The target was a DUF3368 domain-containing protein from Bacteroidota: MPDQEKQIEQIDWIKVKAPQDQGMIVQLLEKIGLGEAESIVLAMEEQAKYLIIDEYKGRMIADSYGIKIVGILGVLIQAKQKGAISAAKPHIDQLIEIGFRLDKKLIERVLKGLGEL

The starting design was a 64-residue minibinder: MSEEEEEKAVKLLISAAGGRGIVVEEKNGKIKLVMPPFPPKKSKKSKKRARLLFEILKAALFLD

Computed backbone of the complex, before any changes:
Amino acid sequence: MPDQEKQIEQIDWIKVKAPQDQGMIVQLLEKIGLGEAESIVLAMEEQAKYLIIDEYKGRMIADSYGIKIVGILGVLIQAKQKGAISAAKPHIDQLIEIGFRLDKKLIERVLKGLGEL
Amino acid sequence: MSEEEEEKAVKLLISAAGGRGIVVEEKNGKIKLVMPPFPPKKSKKSKKRARLLFEILKAALFLD
């Protein structure tokens, strides 16, 4: 058997954990996919600082539970504002190249707000 | 971080990018990503996607 879960648990900043509240997952499956449902339940069980999620219905449901949410563009905005990256545009271009689907109008607003247009 | 550990983190991040969320927790001043177990698919482009996402998250999270 592959030891992927054990090797992943050895990574200092990553934690693999199954959500415990299966009843809540079943309820959420009526509206969103399994991955989103598991992530939302995990966020509540772990008292998450925030949940990184980009899928529309998943974002609305997480927000309704009071979970602090951010999209991948929000992560890039924070990274630039804190000086971790010098520009967001190269990373946005790379995300698009590898298949992320991002709203073009939102990208434009983010880049204008960051002074990169 | 070893190449094997990085590859596993990449597989987890690819699953998150495929419509899952990534849970961020902070305890004792340390930030960790929390993810459910999953069986991701491998591909050459998936490895590149996960590497990019991993670098972005590492940069953004370590400033807090």

The binder's two strands paired with target strands around Lys15 and Ile52, on either side of the target helix bearing Glu38 and Leu42. Its second helix lay against the target's Leu76, Leu95 and Ile98, and several of its side chains gathered at target Trp13.

Every structure and every effect on binding here was computed, not measured. Each step was compared with the reference, the best design up to that point.

## Step 1: positions 5 and 24

Arginine in place of Glu5, with isoleucine in place of Val24, drew a computed call of worse. Glu5 had only grazed the target, while Val24 paired its backbone with target Lys49 and Tyr50 and nestled against Tyr50 and Ile52. A larger side chain may have crowded that pairing, but the variant had no reliable pose to examine.

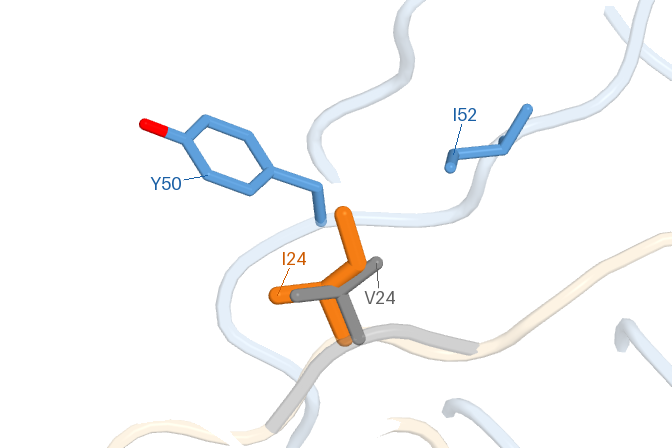
Isoleucine in place of Val24 near target Tyr50 and Ile52, with the old side chain gray, the new one orange and target residues blue. Only one of the repeated predictions is pictured each time, with dashes for its possible hydrogen bonds; a bond that most other predictions lack is treated as absent in the text.

## Step 2: positions 20 and 56

With lysine in place of Arg20 and asparagine in place of Ile56, predicted affinity fell. Arg20 had formed a salt bridge with target Glu38, and Ile56 had rested among target Leu76, His91 and Leu95. No trustworthy pose emerged. Lysine kept the charge, so a polar amide in that greasy patch seemed the likelier culprit.

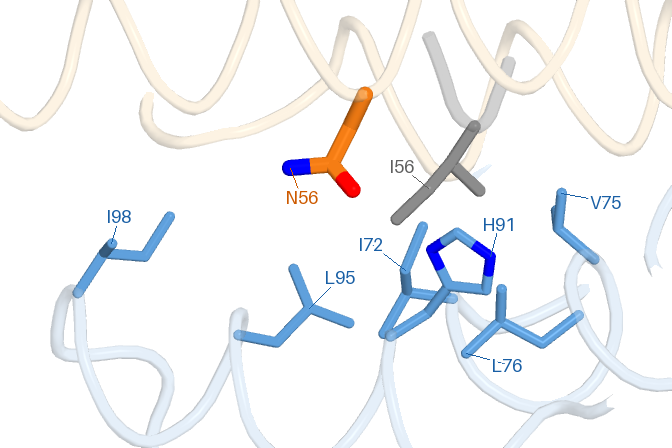
Asparagine in place of Ile56, overlaid on the earlier pose, near target Leu76, His91 and Leu95.

## Step 3: position 63

Proline in place of Leu63 was predicted to be a wash. The leucine's contact with target Ala84 disappeared, as did binder Lys8's with target Ile8, suggesting that neither contributed much.

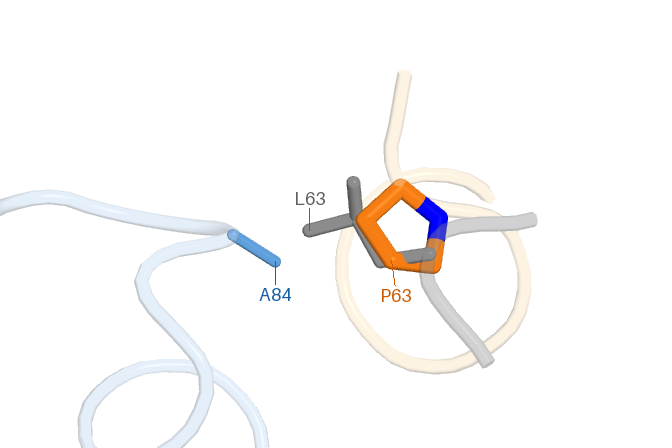
Proline in place of Leu63 near target Ala84, with the old binder overlaid on the new pose.

## Step 4: position 22

For the binder carrying glutamine in place of Ile22, predicted association was weaker than the reference's. Ile22 had met target Ile52 through both backbone hydrogen bonding and side-chain packing. The variant could not be placed with confidence, and this lone substitution suggested that the strand pairing needed nonpolar support.

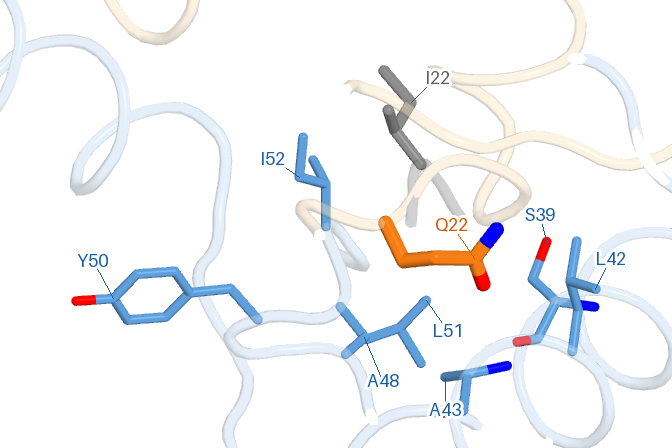
Glutamine in place of Ile22, among target Leu42, Leu51 and Ile52.

## Step 5: positions 31 and 47

According to the prediction, asparagine in place of Ile31 and arginine in place of Lys47 made the binder better at holding the target. Ile31 had only brushed target Trp13, whereas Asn31 hydrogen-bonded to target Lys49. Neither residue at position 47 made a lasting contact. The new bond was a plausible explanation, though neither substitution was tested alone. Both entered the reference.

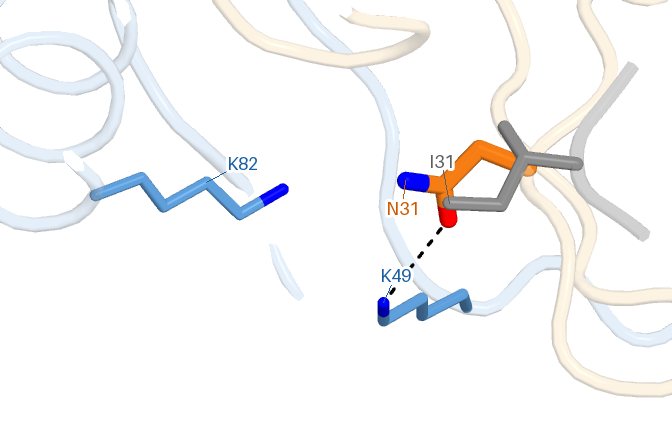
Asparagine in place of Ile31, with target Lys49 and Lys82.

## Step 6: positions 33 and 61

Given tyrosine in place of Leu33 and asparagine in place of Leu61, the binder was expected to bind less strongly, with some doubt. Tyr33 kept the backbone bonds to target Trp13 and Lys15 but lost leucine's contact with Ile14. Asn61 left the edge of target Tyr50 and Ile52 and merely skimmed Trp13, and binder Phe62 came off that tryptophan. Either substitution could have loosened the packing.

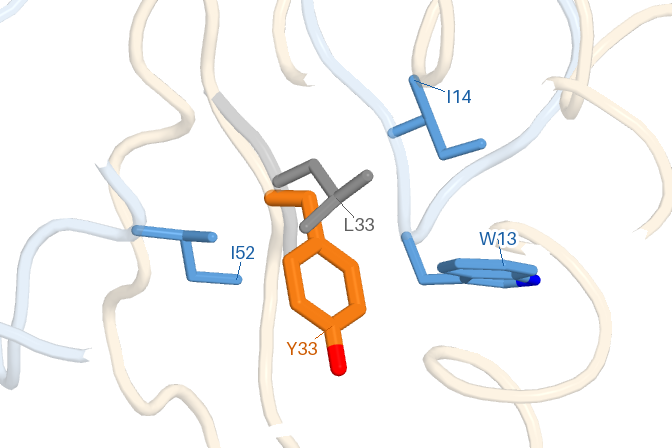
Tyrosine in place of Leu33, near target Trp13, Ile14 and Ile52.

## Step 7: positions 8 and 34

For leucine in place of Lys8 and tyrosine in place of Val34, the computed call was far worse, and no dependable pose remained. Lys8 had lain against target Glu9 and Ile11, and Val34 against target Lys15 and Leu42. An aromatic ring may have been too bulky for valine's space, although the lysine's loss could also have mattered.

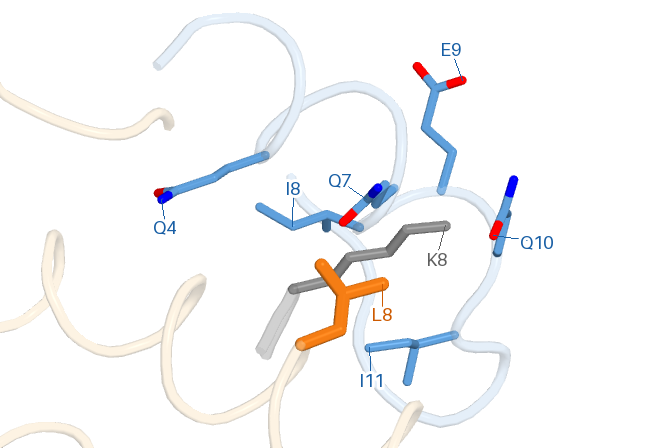
Leucine in place of Lys8, near target Ile8, Glu9 and Ile11.

## Step 8: position 10

With isoleucine in place of Val10, predicted affinity stayed about level. Neither side chain touched the target consistently, which fitted that result. The reference kept valine.

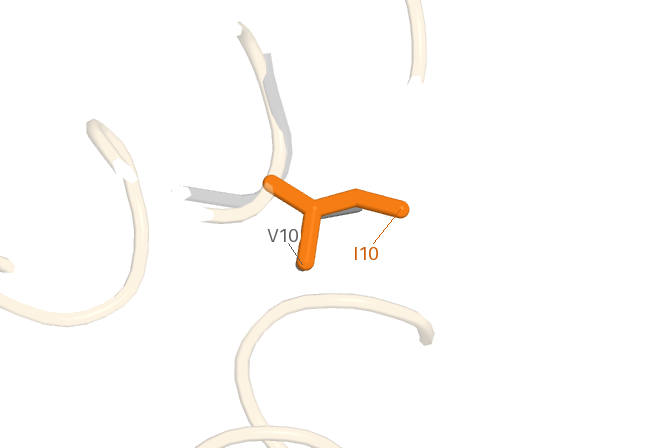
Isoleucine in place of Val10, with no target residue close enough to draw.

## Step 9: position 61

Tyrosine in place of Leu61 was a predicted improvement. Leucine had hardly reached the target. Tyrosine settled against target Tyr50, Ile52, Val75 and Gln78, and hydrogen-bonded to Tyr50 and Gln78. Its ring apparently filled unused space, while its hydroxyl suited the polar rim. This single substitution was carried forward.

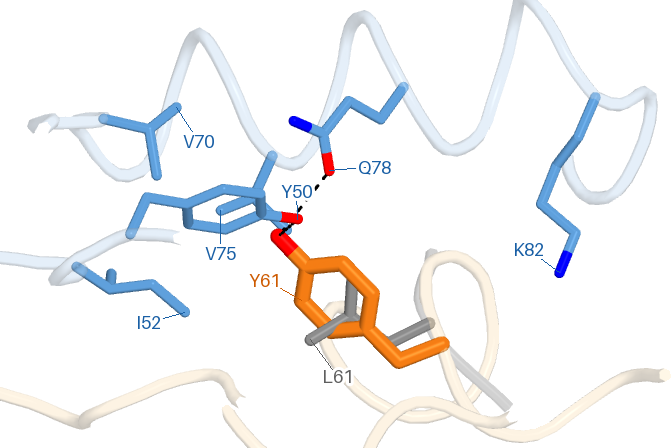
Tyrosine in place of Leu61, among target Tyr50, Ile52, Val75 and Gln78.

## Step 10: positions 8 and 22

With tyrosine in place of Lys8 and threonine in place of Ile22, modelled association was strongly disfavored. Tyr8 traded target Ile11 for Gln7, Ile8 and a hydrogen bond to the Gln4 backbone. Thr22 lost both the packing and the backbone pairing with target Ile52. That echoed the glutamine result, again suggesting that position 22 tolerated polarity poorly.

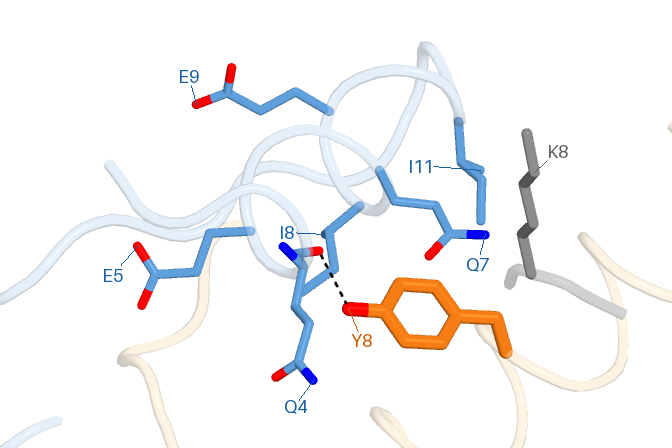
Tyrosine in place of Lys8, near target Gln4, Gln7, Ile8 and Ile11.

## Step 11: positions 21 and 26

The prediction had valine in place of Gly21 and aspartate in place of Glu26 weakening the binder's hold. Gly21's backbone had bonded to target Ser39. Val21 instead paired with target Ile52, displacing binder Ile22 toward target Leu42 and Ala43, as though the strand had slipped. The shorter Asp26 also lost the salt bridge to target Lys49. Either change could have been costly.

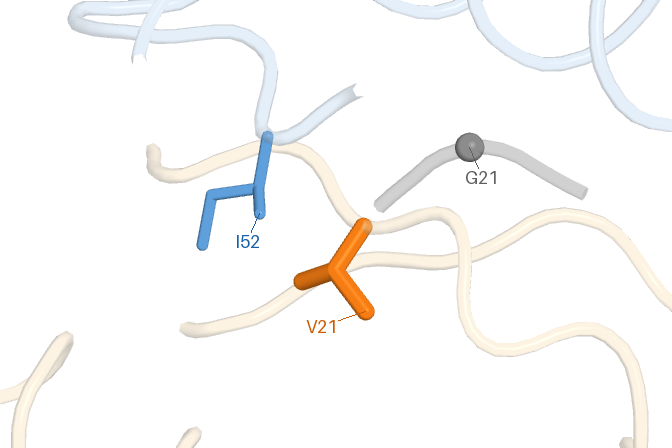
Valine in place of Gly21 near target Ile52, with the old binder overlaid on the new pose.

## Step 12: positions 8 and 53

Given aspartate in place of Lys8 and arginine in place of Leu53, the binder was expected to bind much less strongly. Lys8 had touched target Ile11, and Leu53 had grazed target Ile72. An acid near target Glu9, or a charge beside Ile72, might have been unfavorable, but no credible pose was available to check.

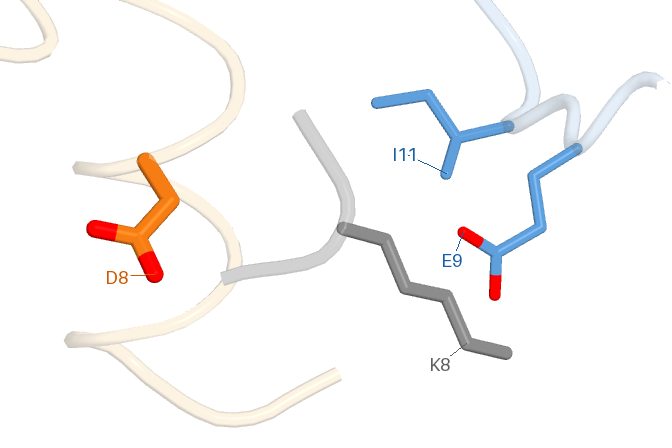
Aspartate in place of Lys8, overlaid on the earlier pose, near target Glu9 and Ile11.

## Step 13: positions 33 and 59

Tyrosine in place of Leu33, now with tyrosine in place of Ala59, drew a computed call of far worse and left the pose uncertain. Leu33 had fitted against target Trp13 and Ile14, while Ala59 sat just off target Ala79 and Lys82. The drop exceeded that in step 6, hinting at crowding at position 59, though the reference had also changed.

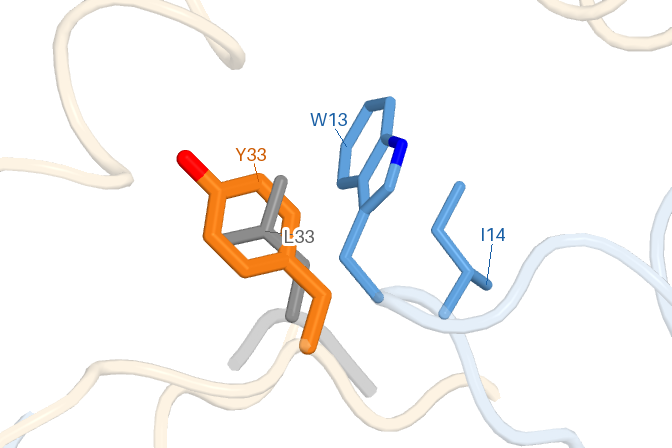
Tyrosine in place of Leu33, beside target Trp13 and Ile14.

## Step 14: positions 33 and 61

With phenylalanine in place of Leu33 and proline in place of Tyr61, predicted affinity dropped sharply, and the binder had no settled placement. Proline could supply neither tyrosine's reach to target Val75 nor its bonds to Tyr50 and Gln78, and it may have distorted the helix. Phenylalanine again put a ring where leucine had met target Ile14.

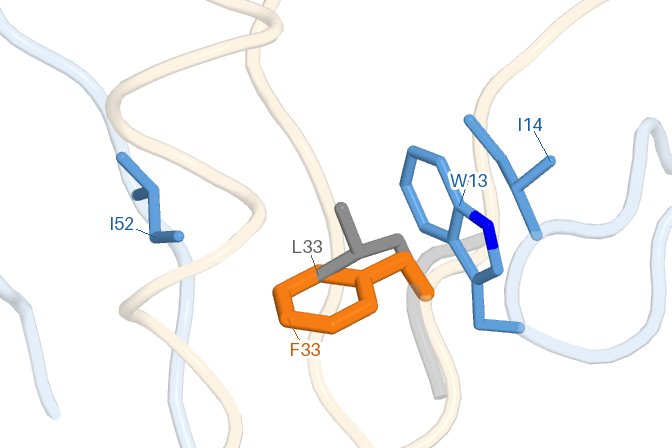
Phenylalanine in place of Leu33, near target Trp13, Ile14 and Ile52.

## Step 15: positions 5 and 34

Tyrosine in place of Glu5, with phenylalanine in place of Val34, was a large predicted impairment, without a convincing pose. Glu5 had scarcely touched target Ile11, whereas Val34 had sat against target Lys15 and Leu42. Together with step 7, this suggested limited room at position 34, although neither ring was tried alone.

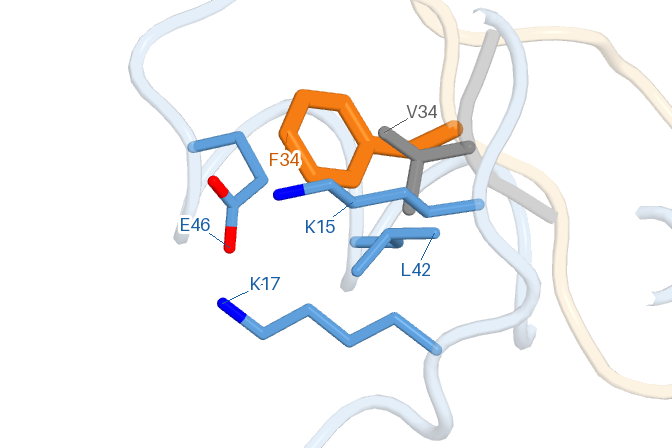
Phenylalanine in place of Val34, near target Lys15, Lys17, Leu42 and Glu46.

## Step 16: positions 9 and 20

For the binder carrying valine in place of Ala9 and glycine in place of Arg20, predicted association was disfavored. Glycine gave up arginine's packing on target Gly35 and its salt bridge to Glu38. Val9 made no stable contact, and binder Lys8 and Leu12 slipped off target Ile11 and Ile14. Losses in both regions may have contributed.

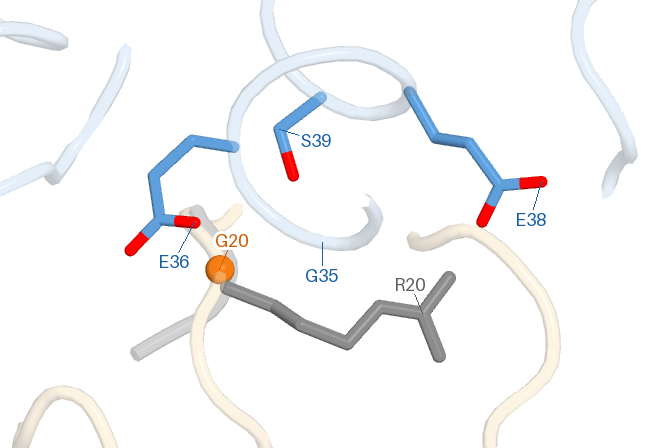
Glycine in place of Arg20, near target Gly35, Glu36, Glu38 and Ser39.

## Step 17: positions 1 and 52

According to the prediction, glutamine in place of Met1 and isoleucine in place of Leu52 made the binder far worse at holding the target. Gln1 lost methionine's contact with target Trp13. Position 52 kept target Gln94 but lost Leu95 and Ile98, and binder Ile56 and Ala60 lost contacts too. Isoleucine branches closer to the backbone than leucine, which may have unseated the helix.

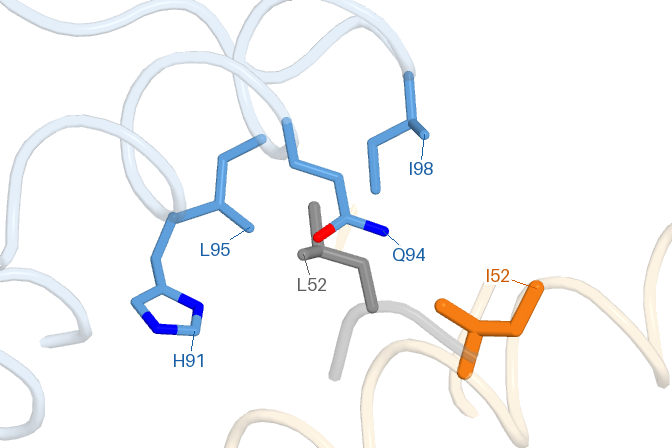
Isoleucine in place of Leu52, near target His91, Gln94, Leu95 and Ile98.

## Step 18: positions 12 and 58

Given asparagine in place of Leu12 and tyrosine in place of Lys58, the binder was expected to bind much more weakly. Asn12 lost leucine's contacts with target Glu9 and Ile14. Tyr58 leaned on target Trp13, which lysine had only brushed, and the whole pose shifted. The new contacts apparently could not repay the lost nonpolar packing.

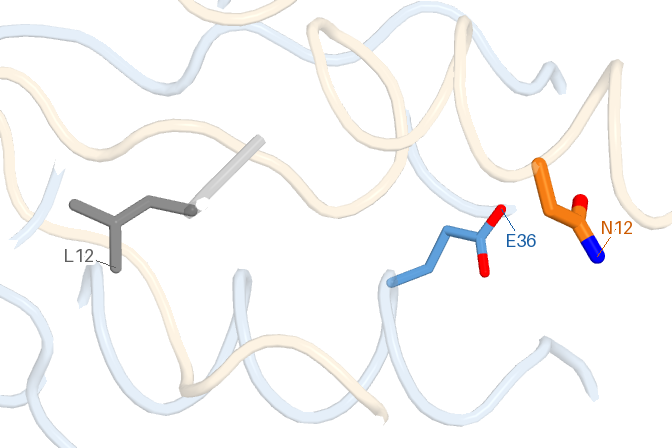
Asparagine in place of Leu12 with target Glu36, the old binder overlaid on the new pose.

## Step 19: positions 10 and 62

For isoleucine in place of Val10 and tyrosine in place of Phe62, the computed call was better, and both were kept. Ile10 made no lasting contact, and Tyr62 lay on target Trp13 as phenylalanine had. Elsewhere, binder Ala59 gained a backbone hydrogen bond to target Lys82, while Tyr61 lost its packing on Tyr50. Step 8 pointed toward Tyr62 as the cause, but it used an earlier reference, and the local contacts did not explain the gain.

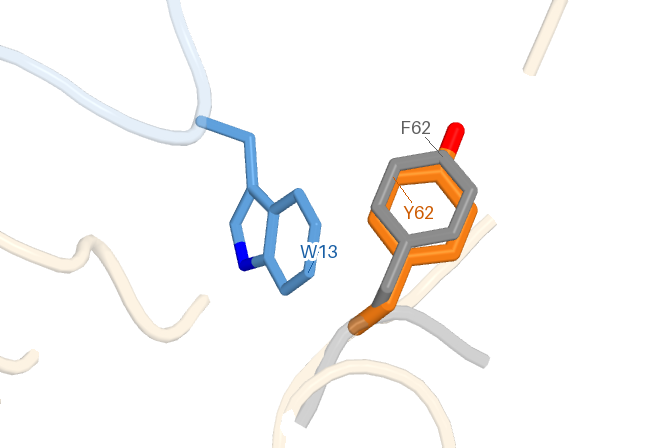
Tyrosine in place of Phe62, beside target Trp13.

## The final design and its site

That variant was the best overall, predicted to bind far better than the start, with a confidently modelled interface. It carried Ile10, Asn31, Arg47, Tyr61 and Tyr62: MSEEEEEKAIKLLISAAGGRGIVVEEKNGKNKLVMPPFPPKKSKKSRKRARLLFEILKAAYYLD

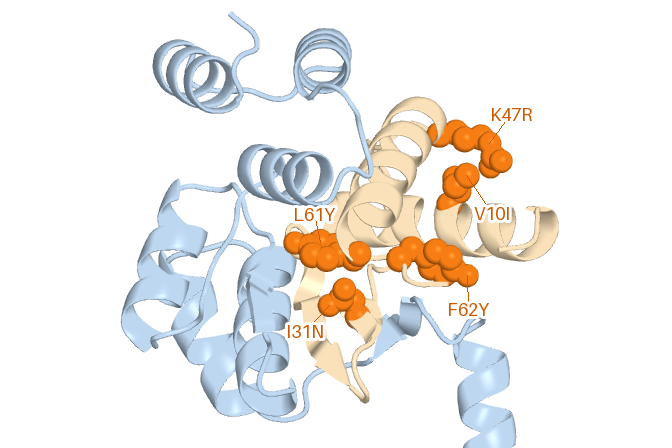
The final complex, with the target pale blue, the binder pale orange and the side chains changed from the start as orange spheres.

The predictions favored paired strands supported by nonpolar side chains of modest size: binder Ile22 and Val24 against target Ile52, Leu33 against Trp13 and Ile14, and Val34 against Lys15 and Leu42. They favored keeping binder Leu12 on target Ile14, and Leu52 and Ile56 on the greasy surface around target Leu95. Binder position 61 rewarded a tyrosine that reached target Val75 and bonded to Gln78, and position 62 kept an aromatic ring on Trp13. At the edges, the favored designs retained binder Gly21, Arg20 near the target's acidic helix, and Glu26 opposite target Lys49.

The predictions argued against polar residues at binder positions 12, 22 and 56, rings at 33 and 34, isoleucine at 52 and proline at 61. Most of those warnings came from paired substitutions, so the firmest predicted lessons were a nonpolar side chain at 22 and tyrosine at 61.